The starting design is a 91-residue minibinder that lays the face of its beta sheet against a patch, made mostly of loops, on a plastocyanin/azurin family copper-binding protein from Hyphomicrobium. Every structure and every verdict on binding here is computed, not measured.

Target sequence: MPKIKLSVVLVGLLQFALTAPTSAGEIARVTINQLAFSPSDIEAKVGDTVEWINGDFIDHTATAKTGEWDVTIVAGHSAQLRLTRAGSFSYFCRVHPNMTGTINVVAN

Starting binder sequence: QPYRERRLSVKGLDVTVRATPLSANSQVAEATVPEEHAPALVERAQEIKRDNPGWRVAIKVDPAPDGRAIVDMAFQREGPLPFELLFRLLQ

Modelled complex:
């Protein structure tokens, strides 16, 4: 039972409480093709969302080297991560450790 | 995930390949070789793709220290892809 997916759905299902403003964050997109993240390095702000779109035929992960997050991106699908802390985060695919990227998150 | 390493002859070059199954039908394979040998592995993977039109094949070459390269490959077919089939095809 994917707790991350349930949490995202639960937030969406509580939209009656969404008298709160729509998120002002941007979506930064990273594609996965031929065992590579493209772009491999991105800049984003706290509150933005990264979306990995997996164009490969195998599952990949985007796993922070320091352990803050570990996102599985199923083949032919996408996955998202809300960026909540400023910092420079290197990440990799657990199956392909040389498949790497960096997200630089600046404060608002 | 369990893996196997095997020393193979790829285009006449001795290459140690680590193969890791991802499913019954797919594996990844990795080798670190002198950079001048990476094109032979790429060529072999491309031949496999050409000769097996139902398969999916992905290839990536990254630099490594001391004039080497890391060649990463992924293979998927309809039907099982056991270690022995993959290792045979890479030779």
């Amino acid at each position: 039972m994917p707790k991350i997916k349930l949490s995202v759905v639960l937030v969406g299902l509580l939209q009656f409480a969404l008298t709160a403003p729509t998120s002002a964050g941007e979506i930064a997109r990273v594609t996965i093709n031929q065992l590579a993240f493209s772009p491999s390095d991105i800049e984003a702000k706290v509150g933005d969302t990264v979306e990995w779109i997996n164009g490969d035929f195998i599952d990949h992960t985007a796993t922070a080297k320091t352990g803050e997050w570990d996102v599985t991106i199923v083949a032919g699908h996408s996955a998202q991560l809300r960026l909540t802390r400023a910092g420079s985060f290197s990440y990799f695919c657990r199956v392909h450790p040389n498949m790497t990227g960096t997200i630089n998150v600046v404060a608002n | 995930q369990p893996y196997r390493e095997r020393r193979l002859s790829v285009k006449g070059l001795d290459v140690t390949v680590r193969a890791t199954p991802l499913s019954a039908n797919s594996q990844v394979a990795e080798a670190t070789v002198p950079e001048e040998h990476a094109p032979a592995l790429v060529e072999r993977a491309q031949e496999i793709k050409r000769d097996n039109p139902g398969w999916r094949v992905a290839i990536k070459v990254d630099p490594a220290p001391d004039g080497r390269a890391i060649v990463d490959m992924a293979f998927q077919r309809e039907g099982p892809l056991p270690f022995e089939l993959l290792f045979r095809l890479l030779q």

The binder's Arg56, Ala58, Ala74 and Gln76 gather around the target's Phe57, and Gln76 also hydrogen-bonds to its backbone. Binder Ala58 and Lys60 meet target Leu35, with the lysine reaching Ala36 too. Binder Leu22 rests against target Ile58 and Val95, binder Val28 against target Val95 and His96, and binder Ile70 against target Asn98. This design is the initial reference. Each candidate is made from the reference and compared with it, and every replacement is in the binder.

Does glutamate in place of Asp72, a fifth-strand residue that grazes target Leu35 and Asn98, leave computed affinity intact? No, predicted affinity drops sharply. The candidate has no reliably modelled position on the target. Since the charge is unchanged, the extra length of the side chain may be the trouble.

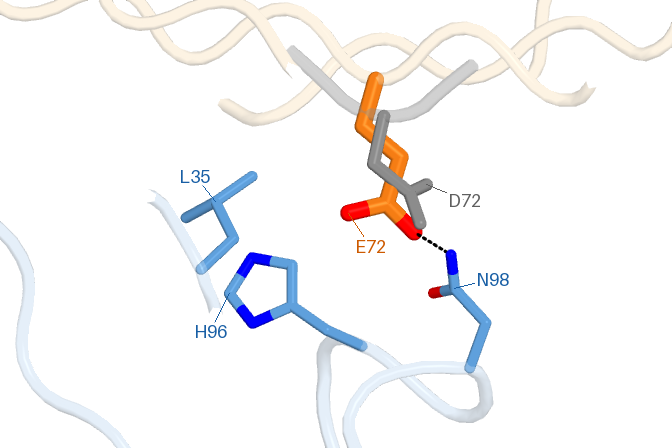
Glutamate (orange) in place of Asp72 (gray), with target Leu35, His96 and Asn98 in blue. Dashes in these pictures mark polar contacts in a single prediction; some don't hold up in repeat predictions, and the text doesn't count them.

Is the binder predicted to bind better with asparagine in place of Glu30, glutamate in place of Asp62 and arginine in place of Gln76? The first two originals brush target Asn98, while Gln76 holds target Phe57. No, it is predicted to bind worse. Arg76 keeps both the packing and the backbone hydrogen bond, Glu62 still brushes Asn98, and Asn30 makes no lasting contact. These small shifts do not single out a cause.

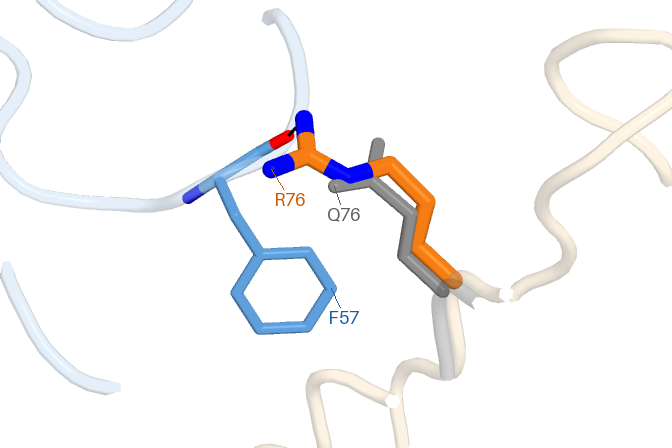
Arginine in place of Gln76, with target Phe57.

Is there a cost to leucine in place of Ile59, threonine in place of Asp72 and lysine in place of Gln76? Ile59 just reaches target Gln34, Asp72 skims target Leu35 and Asn98, and Gln76 bonds to target Phe57. Yes, much predicted binding is lost. No convincing complex emerges. Losing Asp72 may contribute, though the three effects cannot be separated.

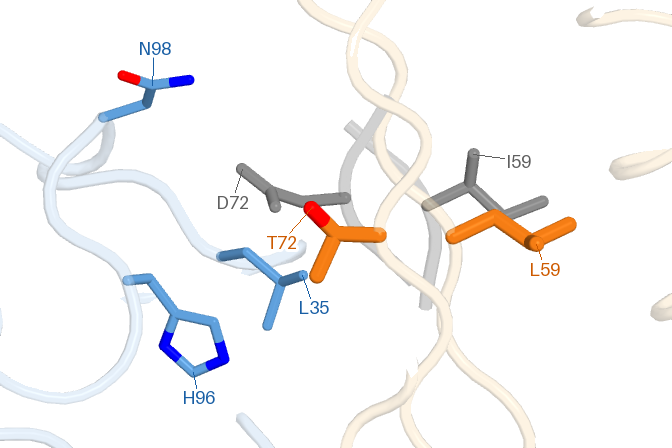
Threonine in place of Asp72 and leucine in place of Ile59, with target Leu35, His96 and Asn98.

Does predicted affinity survive arginine alone in place of Asp72, at the fringe of target Leu35 and Asn98? No, computed affinity falls steeply. The binder's placement becomes uncertain. Longer side chains of either charge fare badly here, which suggests limited room or a particular need for aspartate's shape.

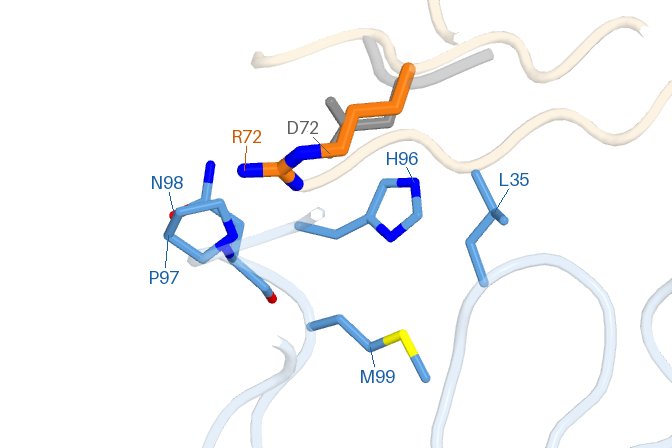
Arginine in place of Asp72, laid onto the reference's pose, with target Leu35, His96, Pro97, Asn98 and Met99.

Is modelled binding better with glutamine in place of Lys60, which lies against target Leu35 and Ala36 from the fourth strand? No, predicted binding is worse. Glutamine removes the charge and shortens the side chain, but without a dependable model of the complex it is unclear whether either matters.

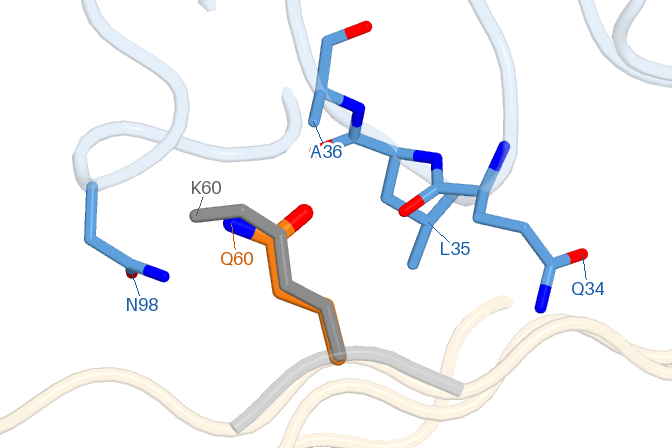
Glutamine in place of Lys60, with target Gln34, Leu35, Ala36 and Asn98.

Does proline in place of Ile70, the fifth-strand residue resting on target Asn98, cost us anything? No, predicted binding holds about level, and the reference stays. Proline touches Asn98 only lightly, so close packing there seems dispensable. Proline often disrupts strands, but this position appears to accept it.

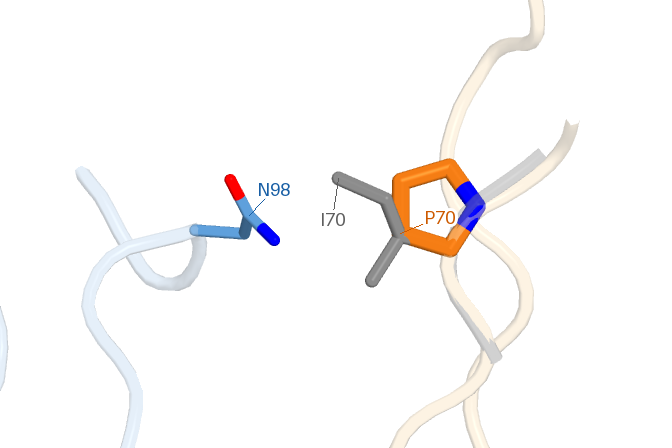
Proline in place of Ile70, with target Asn98.

Does glutamine in place of Ile70, at that same contact with target Asn98, leave predicted affinity intact? No, modelled affinity drops. Glutamine still lies against Asn98, so lost contact is not the explanation. Taken with proline, this hints that the position prefers a nonpolar side chain.

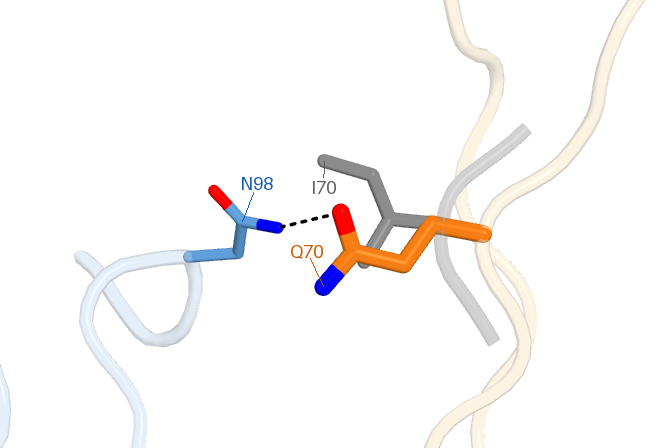
Glutamine in place of Ile70, with target Asn98.

Is the binder expected to do better with tryptophan in place of Val57, asparagine in place of Ala58 and tyrosine in place of Gln76? All three originals touch target Phe57, the valine only faintly, and Ala58 also meets target Leu35. No, it is predicted to bind far worse. The model finds no trustworthy arrangement. Each replacement adds bulk, so crowding around Phe57 is plausible, but none can be blamed individually.

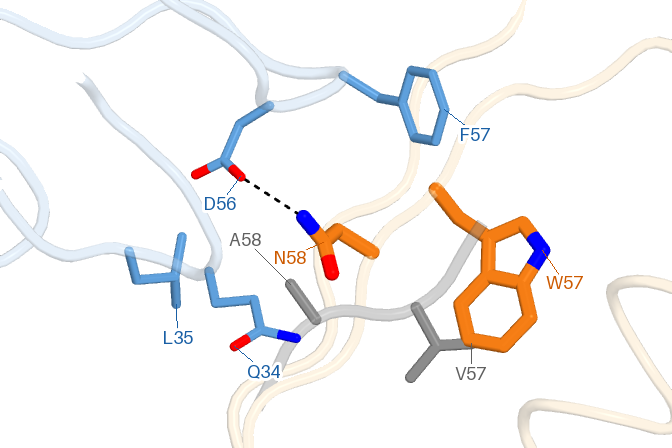
Asparagine in place of Ala58 and tryptophan in place of Val57, with target Gln34, Leu35, Asp56 and Phe57.

Do we give up anything with arginine in place of Lys60, leucine in place of Phe75 and isoleucine in place of Gln76? Lys60 covers target Leu35 and Ala36, Phe75 grazes target Phe57, and Gln76 bonds to that residue's backbone. Yes, the expected loss of binding is large. The new contacts cannot be read reliably. Isoleucine's side chain cannot hydrogen-bond, but either accompanying replacement could matter as much.

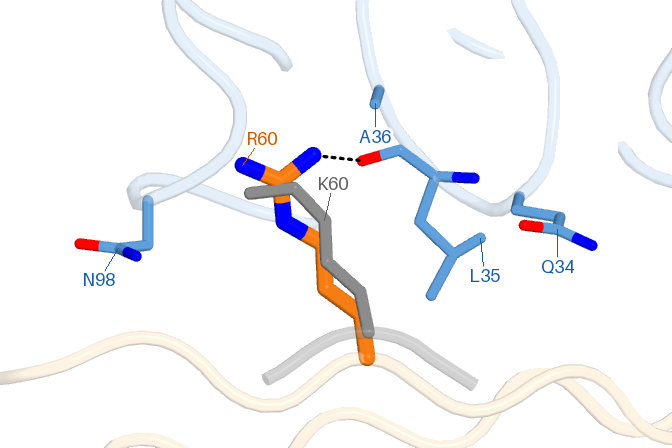
Arginine in place of Lys60, with target Gln34, Leu35, Ala36 and Asn98.

Is computed affinity preserved with glutamate in place of Leu22, leucine in place of Arg56 and phenylalanine in place of Asp72? Leu22 sits on target Ile58 and Val95, Arg56 on target Phe57, and Asp72 skirts target Leu35 and Asn98. No, predicted affinity plunges. No clear binding mode remains. A charge facing two nonpolar residues and added bulk at position 72 are both possible causes, and the effect of losing Arg56 is mixed in with them.

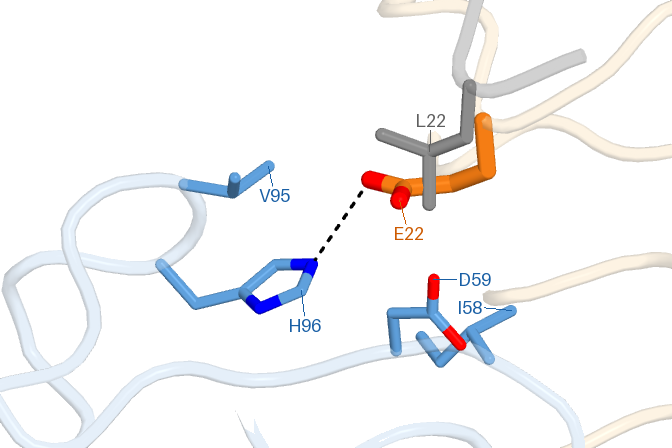
Glutamate in place of Leu22, with target Ile58, Asp59, Val95 and His96.

Does predicted binding improve with phenylalanine alone in place of Arg56, which flanks target Phe57 from the fourth strand? No, computed binding is far worse. Two aromatic rings can pair well, yet the binder has no settled position here. Arginine's flexible reach or its charge may supply something a rigid ring cannot.

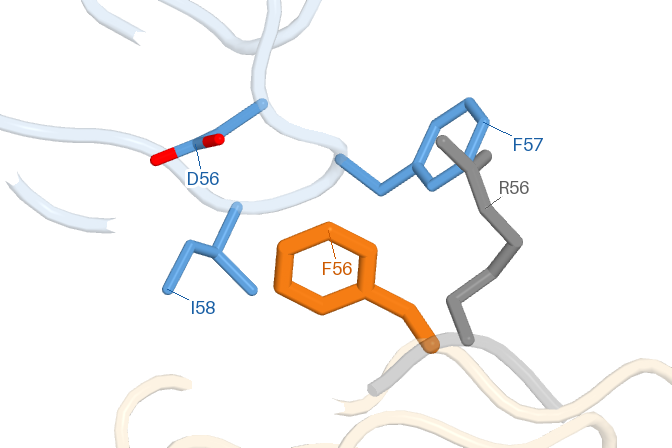
Phenylalanine in place of Arg56, with target Asp56, Phe57 and Ile58.

Is there a price for threonine in place of Ile70, methionine in place of Gln76 and aspartate in place of Pro82? Ile70 meets target Asn98, Gln76 holds target Phe57, and Pro82 lies in a loop without regular target contact. Yes, predicted binding declines. Thr70 only skims Asn98, Met76 stays against Phe57 without the hydrogen bond, and Asp82 gains no contact. Either diminished interaction could contribute.

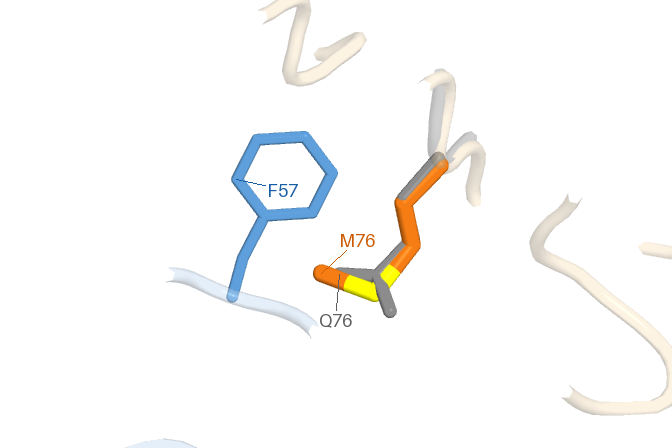
Methionine in place of Gln76, with target Phe57.

Does glutamate in place of Ile59, a fourth-strand residue in slight contact with target Gln34, leave modelled affinity intact? No, expected affinity drops. Glutamate keeps that slight contact, but the neighbouring binder Ala58 loses its packing against target Leu35. A charged residue here may unsettle the strand that presents the alanine.

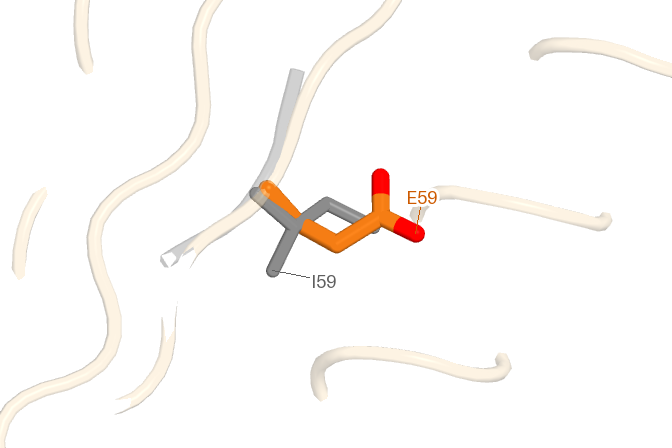
Glutamate in place of Ile59, with no target residue close enough to be drawn.

Is the binder expected to bind better with valine in place of Phe75, on the fifth strand at the margin of target Phe57? No, it is predicted to bind much worse. The complex is no longer well defined. Because Phe75 has so little target contact, its large ring may matter mainly in supporting the binder's own fold.

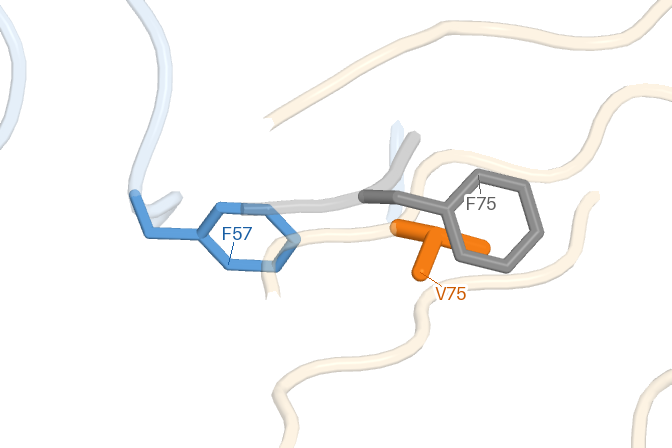
Valine in place of Phe75, with target Phe57.

Does glutamate in place of Phe75, at the same glancing contact with target Phe57, cost us anything? Yes, a great deal of modelled binding is lost. Again there is no dependable placement. Similar results from a small nonpolar residue and a charged one fit a structural role for the ring.

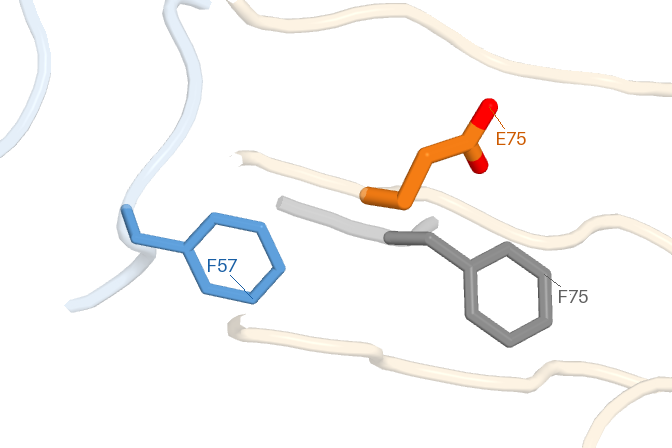
Glutamate in place of Phe75, with target Phe57.

Is computed affinity unchanged with leucine in place of Ala45, which lies in the first helix and has no consistent target contact? No, predicted affinity actually increases, and this candidate becomes the reference. Leu45 makes no consistent contact either, so the contacts do not explain the gain. The larger nonpolar side chain might steady the helix against the sheet.

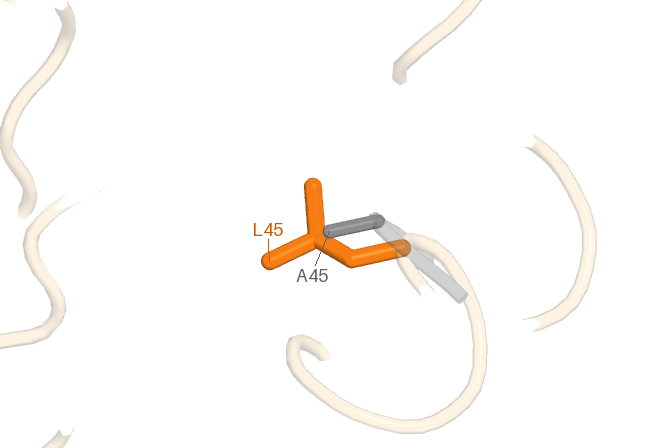
Leucine in place of Ala45, with no target residue close enough to be drawn.

Is modelled binding better with threonine in place of Ser26, leucine in place of Gln27 and aspartate in place of His37? The first two sit on the third strand and the last in the first helix, none in sustained touch with the target. Yes, predicted binding is better, and all three join Leu45 in the reference. Thr26 now brushes target Ile58, while the others gain no contact. Threonine's liking for strands may help, but the credit belongs to the group.

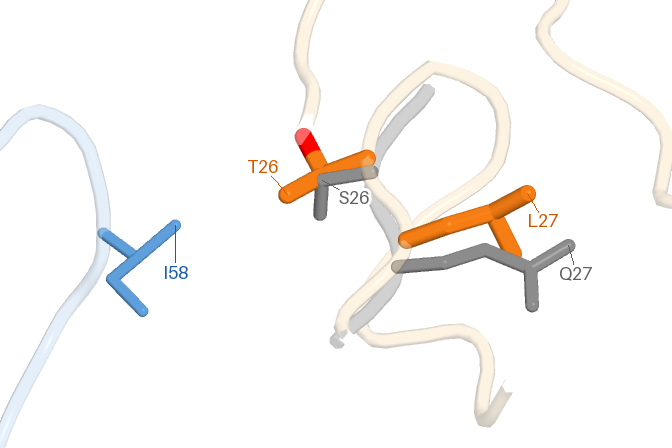
Threonine in place of Ser26 and leucine in place of Gln27, with target Ile58.

Do we lose anything with phenylalanine in place of Ala74, which in this reference nestles against target Phe57 and Ile58? Yes, predicted binding suffers heavily. The candidate cannot be placed with any certainty. Alanine's methyl group probably lets the target approach the sheet closely, where a ring would obstruct it.

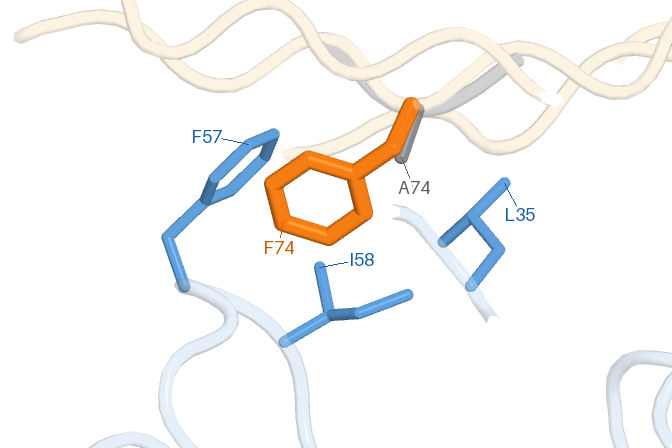
Phenylalanine in place of Ala74, laid onto the reference's pose, with target Leu35, Phe57 and Ile58.

Does asparagine in place of Lys60, which still leans on target Leu35 and Ala36, leave predicted affinity as it is? No, computed affinity actually rises, and the replacement is carried forward. Asn60 only grazes target Gln34, Leu35 and Ala36. Elsewhere, binder Glu30 gains a hydrogen bond to target Asn98, binder Ala74 gains packing against target Leu35, and binder Leu22 recovers its contact with target Val95, although binder Gln76 loses its hydrogen bond to target Phe57. The short side chain may let the sheet settle differently. Glutamine's poorer result could reflect its extra length, but it is tested in a different reference.

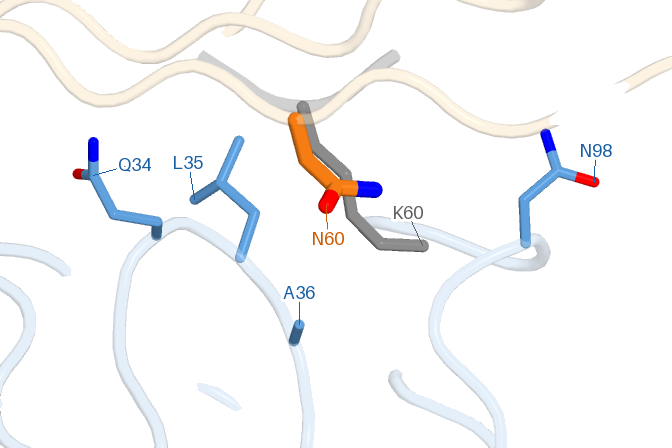
Asparagine in place of Lys60, with target Gln34, Leu35, Ala36 and Asn98.

This last candidate is the best overall, carrying Thr26, Leu27, Asp37, Leu45 and Asn60. It is predicted to bind far better than the starting design, and its interface is modelled with confidence.

Final binder sequence: QPYRERRLSVKGLDVTVRATPLSANTLVAEATVPEEDAPALVERLQEIKRDNPGWRVAINVDPAPDGRAIVDMAFQREGPLPFELLFRLLQ

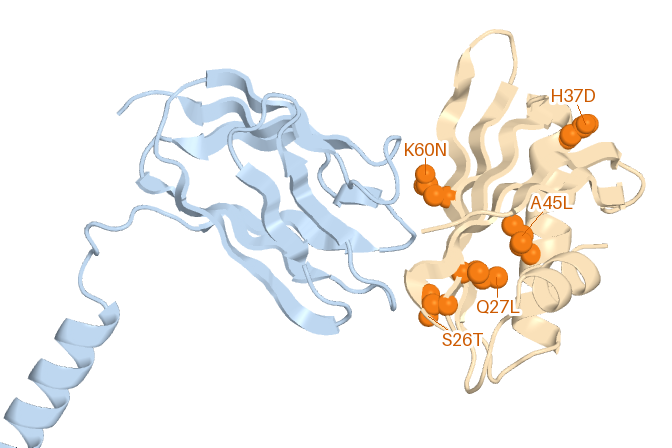
The whole final complex, with the target pale blue, the binder pale orange and the side chains that differ from the start as orange spheres.

The predictions favor a sheet that fits closely around the target's Phe57 and Leu35. Small side chains at binder positions 58 and 74 form the centre, with the longer Arg56 and Gln76 flanking the target's ring; the hydrogen bond from Gln76 appears optional. Nonpolar binder Leu22 and Val28 cover target Val95, with Leu22 also reaching target Ile58, and binder Glu30 offers a hydrogen-bond partner to target Asn98.

Around that centre, the predictions favor a binder with a short asparagine at 60, aspartate at 72, a nonpolar residue at 70, isoleucine at 59 and phenylalanine at 75. They also favor Leu45 and, as a group, Thr26, Leu27 and Asp37, despite little or no target contact. They argue against bulk at 74, longer side chains at 72, a phenyl ring at 56, glutamine at 60 or 70, a negative charge at 59 and loss of the ring at 75. Bulk at 58 and charge at 22 also look unpromising, although that evidence comes only from combined replacements.